Mutating a minibinder against a thioredoxin-like fold protein

The target is a thioredoxin-like fold domain-containing protein from Candidatus Pelagibacteraceae.

Target sequence: MLSINSFAGENYKLSDITEGNENAKIKIYSYQSLTCPHCAVFHAKIYPLLKKDYIDTGIAKIYFKHFPLDLSALNAAKIAQCVNKEKRISFLDHLYKTQESWIKGEKIEDINQNLKKSVKQFGLNEDNFDKCLAFEDVENYILNSRIEAVQKFKIKSTPTLVINDEPFKGTLEYKNIKKMLEKLI

Starting binder sequence: MTEKEKRIIEKIKENVDIDEFIARAKGVPGLPLTEEEREKYLEGAKQMFEYMLKLINLIVKQELQ

Predicted complex (target, then binder):
Amino acid sequence: MLSINSFAGENYKLSDITEGNENAKIKIYSYQSLTCPHCAVFHAKIYPLLKKDYIDTGIAKIYFKHFPLDLSALNAAKIAQCVNKEKRISFLDHLYKTQESWIKGEKIEDINQNLKKSVKQFGLNEDNFDKCLAFEDVENYILNSRIEAVQKFKIKSTPTLVINDEPFKGTLEYKNIKKMLEKLI
Amino acid sequence: MTEKEKRIIEKIKENVDIDEFIARAKGVPGLPLTEEEREKYLEGAKQMFEYMLKLINLIVKQELQ
Repeated sequence: MLSINSFAGENYKLSDITEGNENAKIKIYSYQSLTCPHCAVFHAKIYPLLKKDYIDTGIAKIYFKHFPLDLSALNAAKIAQCVNKEKRISFLDHLYKTQESWIKGEKIEDINQNLKKSVKQFGLNEDNFDKCLAFEDVENYILNSRIEAVQKFKIKSTPTLVINDEPFKGTLEYKNIKKMLEKLI
Repeated sequence: MTEKEKRIIEKIKENVDIDEFIARAKGVPGLPLTEEEREKYLEGAKQMFEYMLKLINLIVKQELQ
């Protein structure tokens, strides 16, 4: 199985952070940036409803796609990919819930230190944190996620949903998302 | 200009936007700034420049392969 990478070793394989049944009929790509306040609101207010009604029911599979808007978001996304697969979603949840705290700082080194503190409870020690941030393959994976999103779907802002390869148009509110999802069932 | 060079330039333009750079560097046009505020905006601009260079470098690397 090529799903989990140890940063103490050199064998790892990067993969999307996903939730839901592999056989789900509907695929939801959520393009997001960990420093984006609107993404924190989406994660707090809309994602739990999607999870209850469509993801946990097996109707949809969600992909938490990286679209970093700045250097801090790039680094946060890199660290999320170095967390063990089973803890990645809970780490994303933690970063959105504590967003106003960990984004505070003037220099990137301040942000990196805040991220280092945050990720310890998710199993990434300080040495592996430093290795993750320095690893070119992790950085290229995250940057390529943004580049592909622009190329394929013309994504320009976050959060943006792409549902079954169709970018969601309109106000990003649960009632509007639900209307679109109900058409695809 | 070759077709490959045109493709690289267009891909950079799609991913690197001067308006996004300005917005993320947190500049405040037209307002007098304190020394502390100026230093904060300069740091933001340096970080966005570094980030945009990473995007450009990856795009160029991908297109030259």

All structures and outcomes described here are computed predictions, and none has been tested by experiment.

Variant Y51F has a higher predicted affinity for the target than the starting design. Tyr51, in the binder's fourth helix, lies against the target's Pro68, Leu69, Asp70, Leu71, Leu74 and Leu143, and forms hydrogen bonds to Arg146 and the backbone of Pro68. Phenylalanine gives up those bonds and the Leu143 contact, but keeps its ring against the rest of the patch, including Arg146. A likely reading is that this leucine-rich site rewards the ring, while the hydroxyl's bonds do not repay the cost of taking it out of water. Y51F is carried forward.

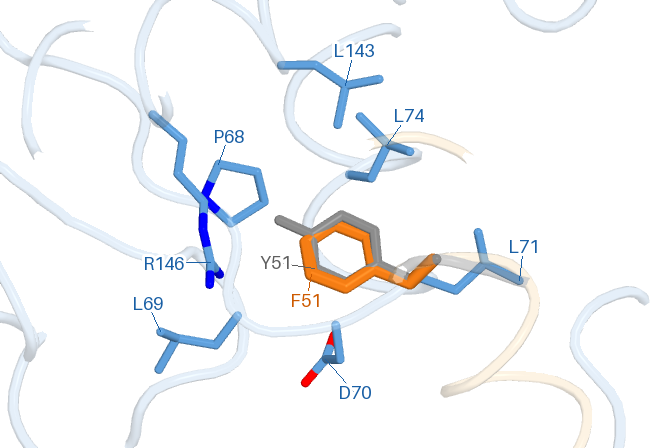
Y51F beside the target's Pro68, Leu69, Asp70, Leu71, Leu74, Leu143 and Arg146, with the old side chain in gray, the new one in orange and target residues in blue. Throughout, dashed lines are the polar contacts of just the one model drawn; a bond that most other predictions lack is treated as absent in the text.

All told, the L55A+I59L variant is predicted to bind the target far more weakly than the best design so far. Both positions are in the fourth helix. The binder's Leu55 rests on the target's Leu143, Arg146 and Ile147, whereas alanine only grazes Leu143 and Ile147. Leucine at 59 still meets Ile147, as isoleucine does. Nearby, the binder's Lys54 loses the target's Leu74, and its Leu58 loses Asn144. Lost nonpolar bulk at 55 is a plausible cause, but this variant cannot separate the mutations. Neither is kept.

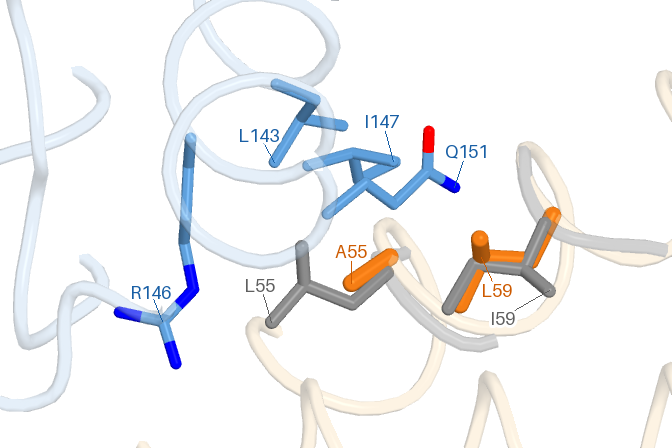
L55A+I59L with the target's Leu143, Arg146, Ile147 and Gln151.

Following K54M+L58N, the binder is expected to bind far less tightly. Methionine at 54 preserves the lysine's contacts with the target's Leu71, Leu74 and Glu139, but cannot form its salt bridge to Glu139. Asparagine at 58 hydrogen-bonds to the target's Asn140 and Asn144 and still touches Leu143, but loses the leucine's contact with Ile147. New interactions elsewhere, including a salt bridge from the binder's Arg24 to the target's Asp70, do not rescue the design. The lost charge pair, the reduced nonpolar cover or both could be responsible, and the pair is dropped.

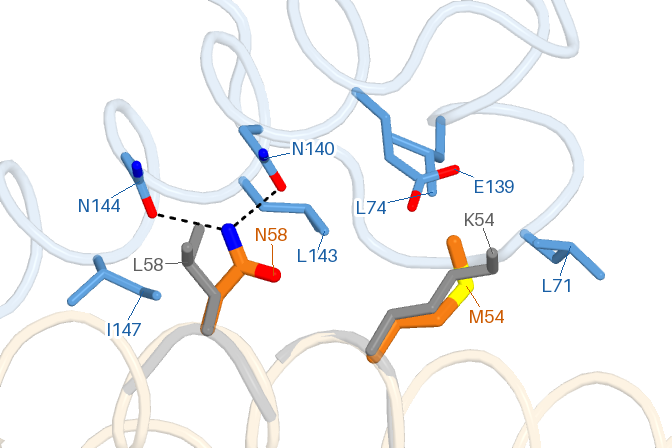
K54M+L58N with the target's Leu71, Leu74, Glu139, Asn140, Leu143, Asn144 and Ile147.

Variant E50R has a predicted affinity similar to that of the best design so far. Glutamate and arginine at this fourth-helix position both lean on the target's Leu71, and neither forms a salt bridge with the target. The contact probably relies on the carbon stretch of the side chain, which would explain why reversing the charge matters so little. Glu50 stays.

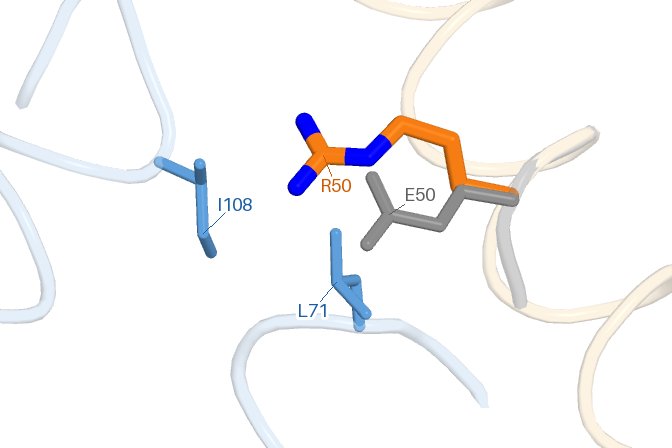
E50R with the target's Leu71 and Ile108.

The Q62I variant is predicted to bind the target more weakly. Gln62, near the binder's C-terminus, forms a hydrogen bond to the target's Asn144. Isoleucine has no polar group to offer and only brushes Asn144 and Ile147, so it appears to surrender the bond without gaining useful packing. A new hydrogen bond from the binder's Lys11 to the target's Gln151 does not make up the difference. Gln62 is retained.

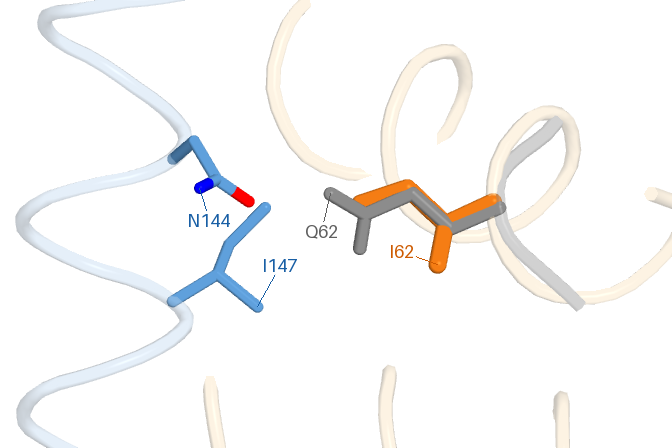
Q62I with the target's Asn144 and Ile147.

Following P29Y, the binder is expected to bind more tightly than the best design so far. Position 29 is in the binder's second helix, and neither proline nor tyrosine makes steady contact with the target, so the contacts do not explain the gain. Replacing proline frees the backbone and restores its amide hydrogen, which might help the binder's own fold, though that is conjecture. P29Y joins Y51F.

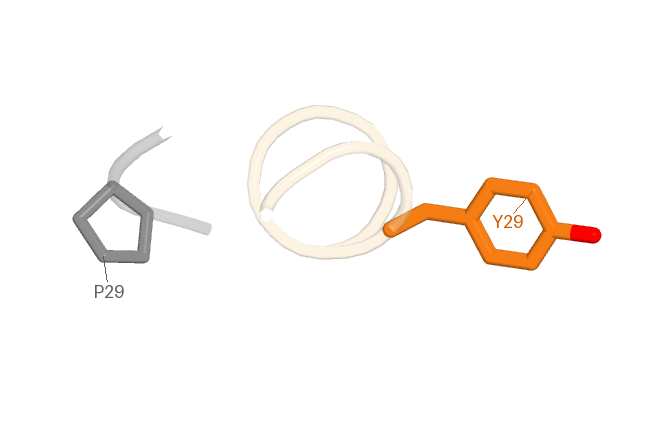
P29Y, with the old binder laid onto the new pose and no target residue close enough to be drawn.

Variant K46E+M48K has a higher predicted affinity than the best design so far. Both mutations are in the fourth helix. Position 46 has no lasting target contact as either lysine or glutamate. Met48 sits against the target's Asp70, while lysine only skims Leu69 and Asp70. Elsewhere, the binder's Gln47 gains a hydrogen bond to the target's Ser72, and its Asn15, Glu43 and Leu58 lose contact with Ile147, Lys107 and Asn144, respectively. A positive charge near Asp70 could be favorable, but no salt bridge appears, and neither mutation can be credited alone. Both are carried forward.

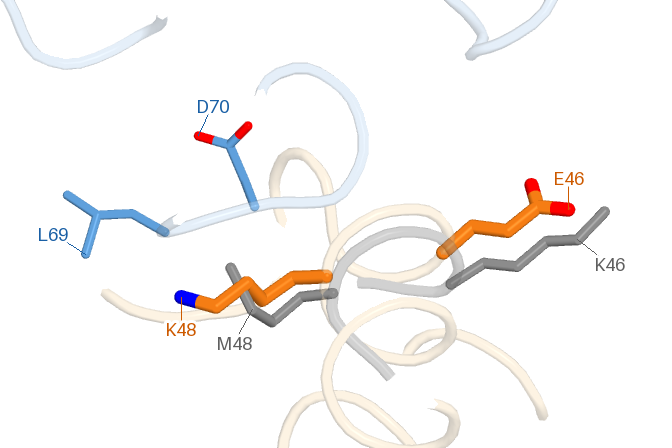
K46E+M48K with the target's Leu69 and Asp70.

Overall, the Q47E variant is predicted to bind the target about as well as the best design so far. Gln47, in the fourth helix, touches the target's Leu71 and Ile108 and hydrogen-bonds to Ser72. Glutamate, almost identical in shape, keeps the nonpolar contacts and bonds to the backbone of Ile108 instead. Preserved packing seems to be enough here, and Gln47 stays.

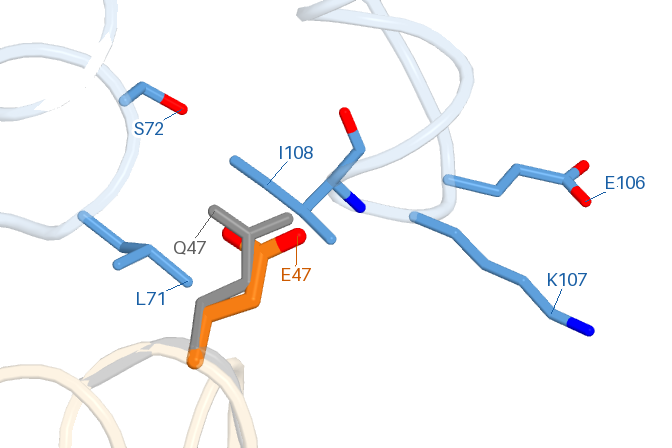
Q47E with the target's Leu71, Ser72, Glu106, Lys107 and Ile108.

Following E14D+L55S, the binder is expected to bind less tightly. Glu14, in the first helix, forms a salt bridge with the target's Lys154; the shorter aspartate loses it and makes only slight contact with Val150. Serine at 55, like alanine earlier, scarcely reaches the target's Leu143 and Ile147 and loses Arg146, although the binder's Asn15 regains Ile147. A small polar residue looks ill suited to that largely nonpolar surface, but this variant alone cannot apportion the loss. Neither mutation is adopted.

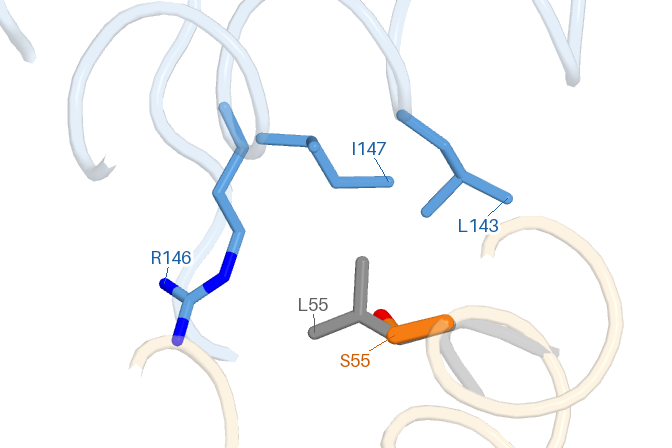
L55S with the target's Leu143, Arg146 and Ile147.

Variant L58P has a far lower predicted affinity. The binder's Leu58 spans the target's Asn140, Leu143 and Ile147, while proline reaches only Ile147. The binder also loses the hydrogen bond from Gln47 to the target's Ser72 and the salt bridge from Lys61 to Glu136. Proline cannot donate a backbone hydrogen bond, so it probably disturbs the main binding helix as well as removing packing. Leu58 is retained.

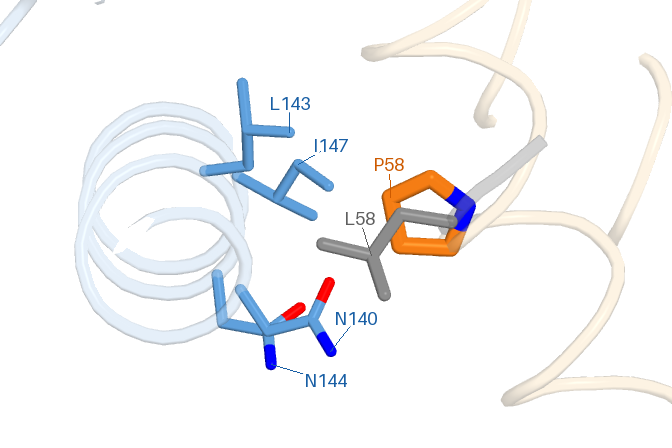
L58P with the target's Asn140, Leu143, Asn144 and Ile147.

All told, the I59T variant is predicted to bind with much the same strength as the best design so far. Threonine keeps only a marginal contact with the target's Ile147, which isoleucine meets directly. The binder's Leu58 regains the target's Asn144, while its Glu14 loses the Lys154 salt bridge and its Asn15 loses Val150. Position 59 therefore seems to contribute modestly, which points further toward position 55 as the source of the earlier L55A+I59L loss. Ile59 stays.

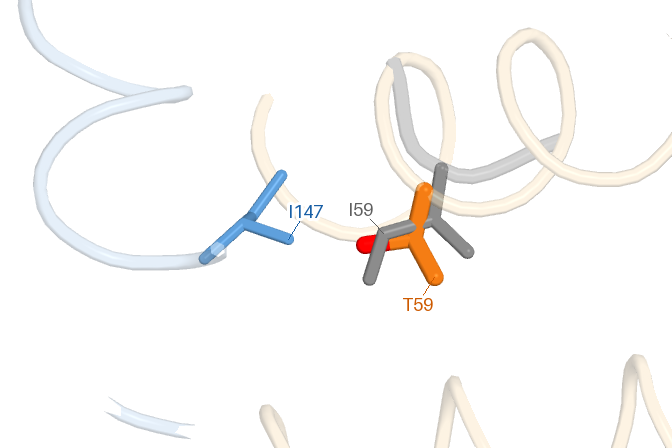
I59T with the target's Ile147.

Following Q47M, the binder is expected to bind about as tightly as the best design so far. Methionine cannot keep the glutamine's hydrogen bond to the target's Ser72, but it holds on to Leu71 and Ile108 and adds Lys107. Glutamine, glutamate and methionine all fare alike here, suggesting that reaching Leu71 and Ile108 matters more than any particular hydrogen bond. The mutation is not kept.

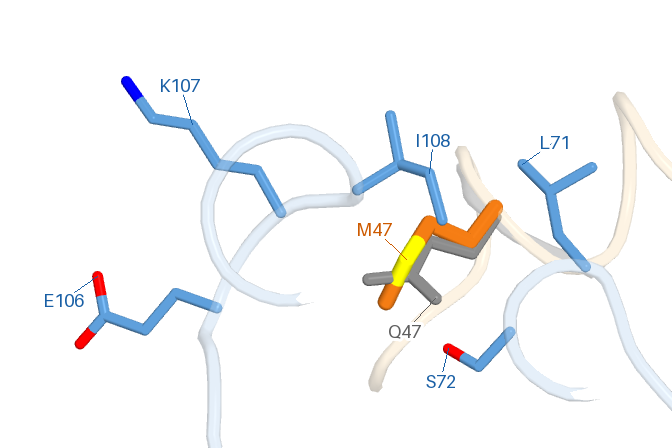
Q47M with the target's Leu71, Ser72, Glu106, Lys107 and Ile108.

Variant F51R has a far lower predicted affinity. Arginine hydrogen-bonds to the backbone of the target's Pro68 and touches Asp70, but abandons the ring's contacts with Leu69, Leu71 and Leu74. It also brings a positive charge close to the target's Arg146. In the binder's first helix, Glu14 loses its salt bridge to Lys154 and Asn15 its backbone hydrogen bond to Arg146. Lost packing and charge repulsion probably both contribute. Together with the tyrosine result, this suggests that a bond to Pro68 is worth less than a nonpolar ring. Phe51 is retained.

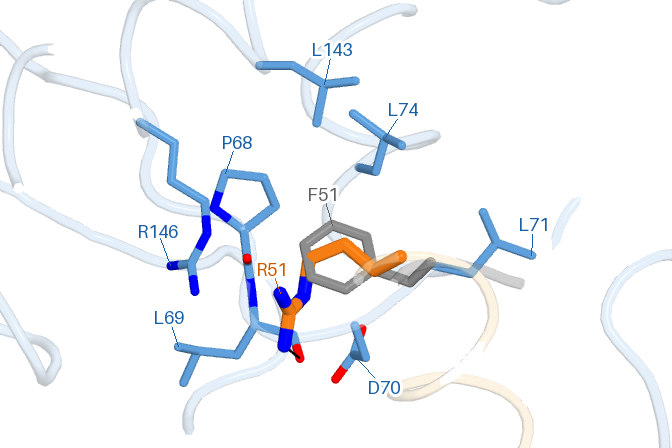
F51R with the target's Pro68, Leu69, Asp70, Leu71, Leu74, Leu143 and Arg146.

The N15W+L55M variant is predicted to bind the target far more weakly. Asn15, in the first helix, makes a backbone hydrogen bond to the target's Arg146 and lies against Val150; tryptophan loses the bond and, despite its size, hardly meets either residue. Methionine at 55 keeps the leucine's partners, Leu143, Arg146 and Ile147. The binder's Phe51 also loses the target's Arg146 and its Gln47 loses the Ser72 bond, while its Glu43 regains Lys107. Tryptophan may fit poorly near Arg146, but methionine could also fill its site less well than leucine. Both are dropped.

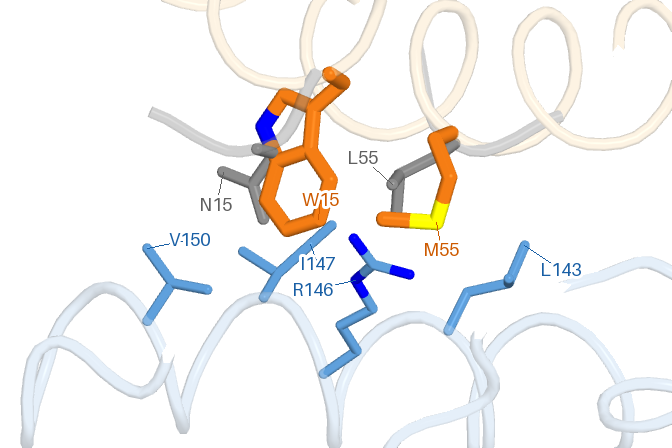
N15W+L55M with the target's Leu143, Arg146, Ile147 and Val150.

Following E14D, the binder is expected to bind about as tightly as the best design so far. Aspartate again loses the salt bridge to the target's Lys154 and only brushes Val150 and Lys156. As with I59T, the bridge appears dispensable. Because E14D is neutral alone, the weaker predicted binding of E14D+L55S most likely comes from the serine. Glu14 stays.

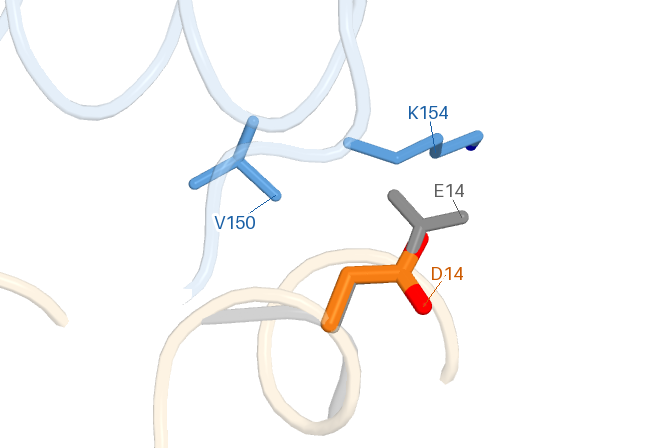
E14D with the target's Val150 and Lys154.

The best design overall is P29Y+K46E+M48K+Y51F. It is predicted to bind far more strongly than the starting design, and its interface is modelled with confidence.

Final binder sequence: MTEKEKRIIEKIKENVDIDEFIARAKGVYGLPLTEEEREKYLEGAEQKFEFMLKLINLIVKQELQ

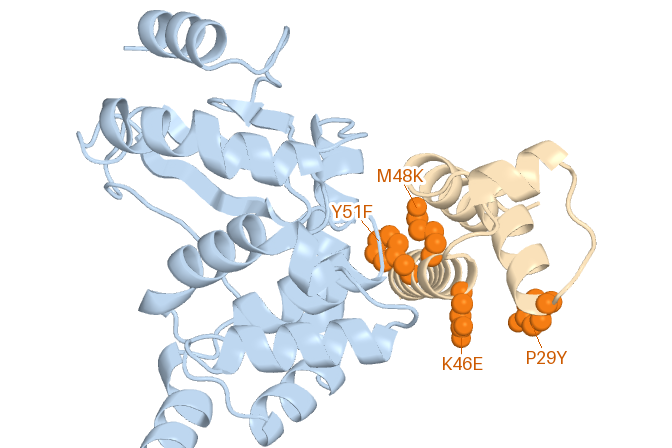
The whole final complex, with the target in pale blue, the binder in pale orange and the side chains that differ from the start as orange spheres.

Against this target, the predictions favor an unbroken helix that presents nonpolar side chains at binder positions 51, 55 and 58. Phenylalanine is the best residue tried at 51, covering the target's Pro68 to Leu71 stretch, Leu74 and Arg146. Leucines at 55 and 58 cover the target's Leu143 and Ile147, and every variant that replaces either fares worse, though most of those carry a second mutation.

Around that core, the predictions favor Gln62 for its hydrogen bond to the target's Asn144. The binder's Lys54, paired with Glu139, and Asn15, beside Arg146, are sensible to keep, although neither is tested alone. Tyr29 and the Glu46 and Lys48 pair improve predicted binding for reasons the contacts leave unclear. Binder positions 14, 47, 50 and 59 tolerate the single mutations tried. The changes to avoid are a positive charge at 51, small residues at 55, proline in the binding helix, and giving up nonpolar contact in the core for extra hydrogen bonds.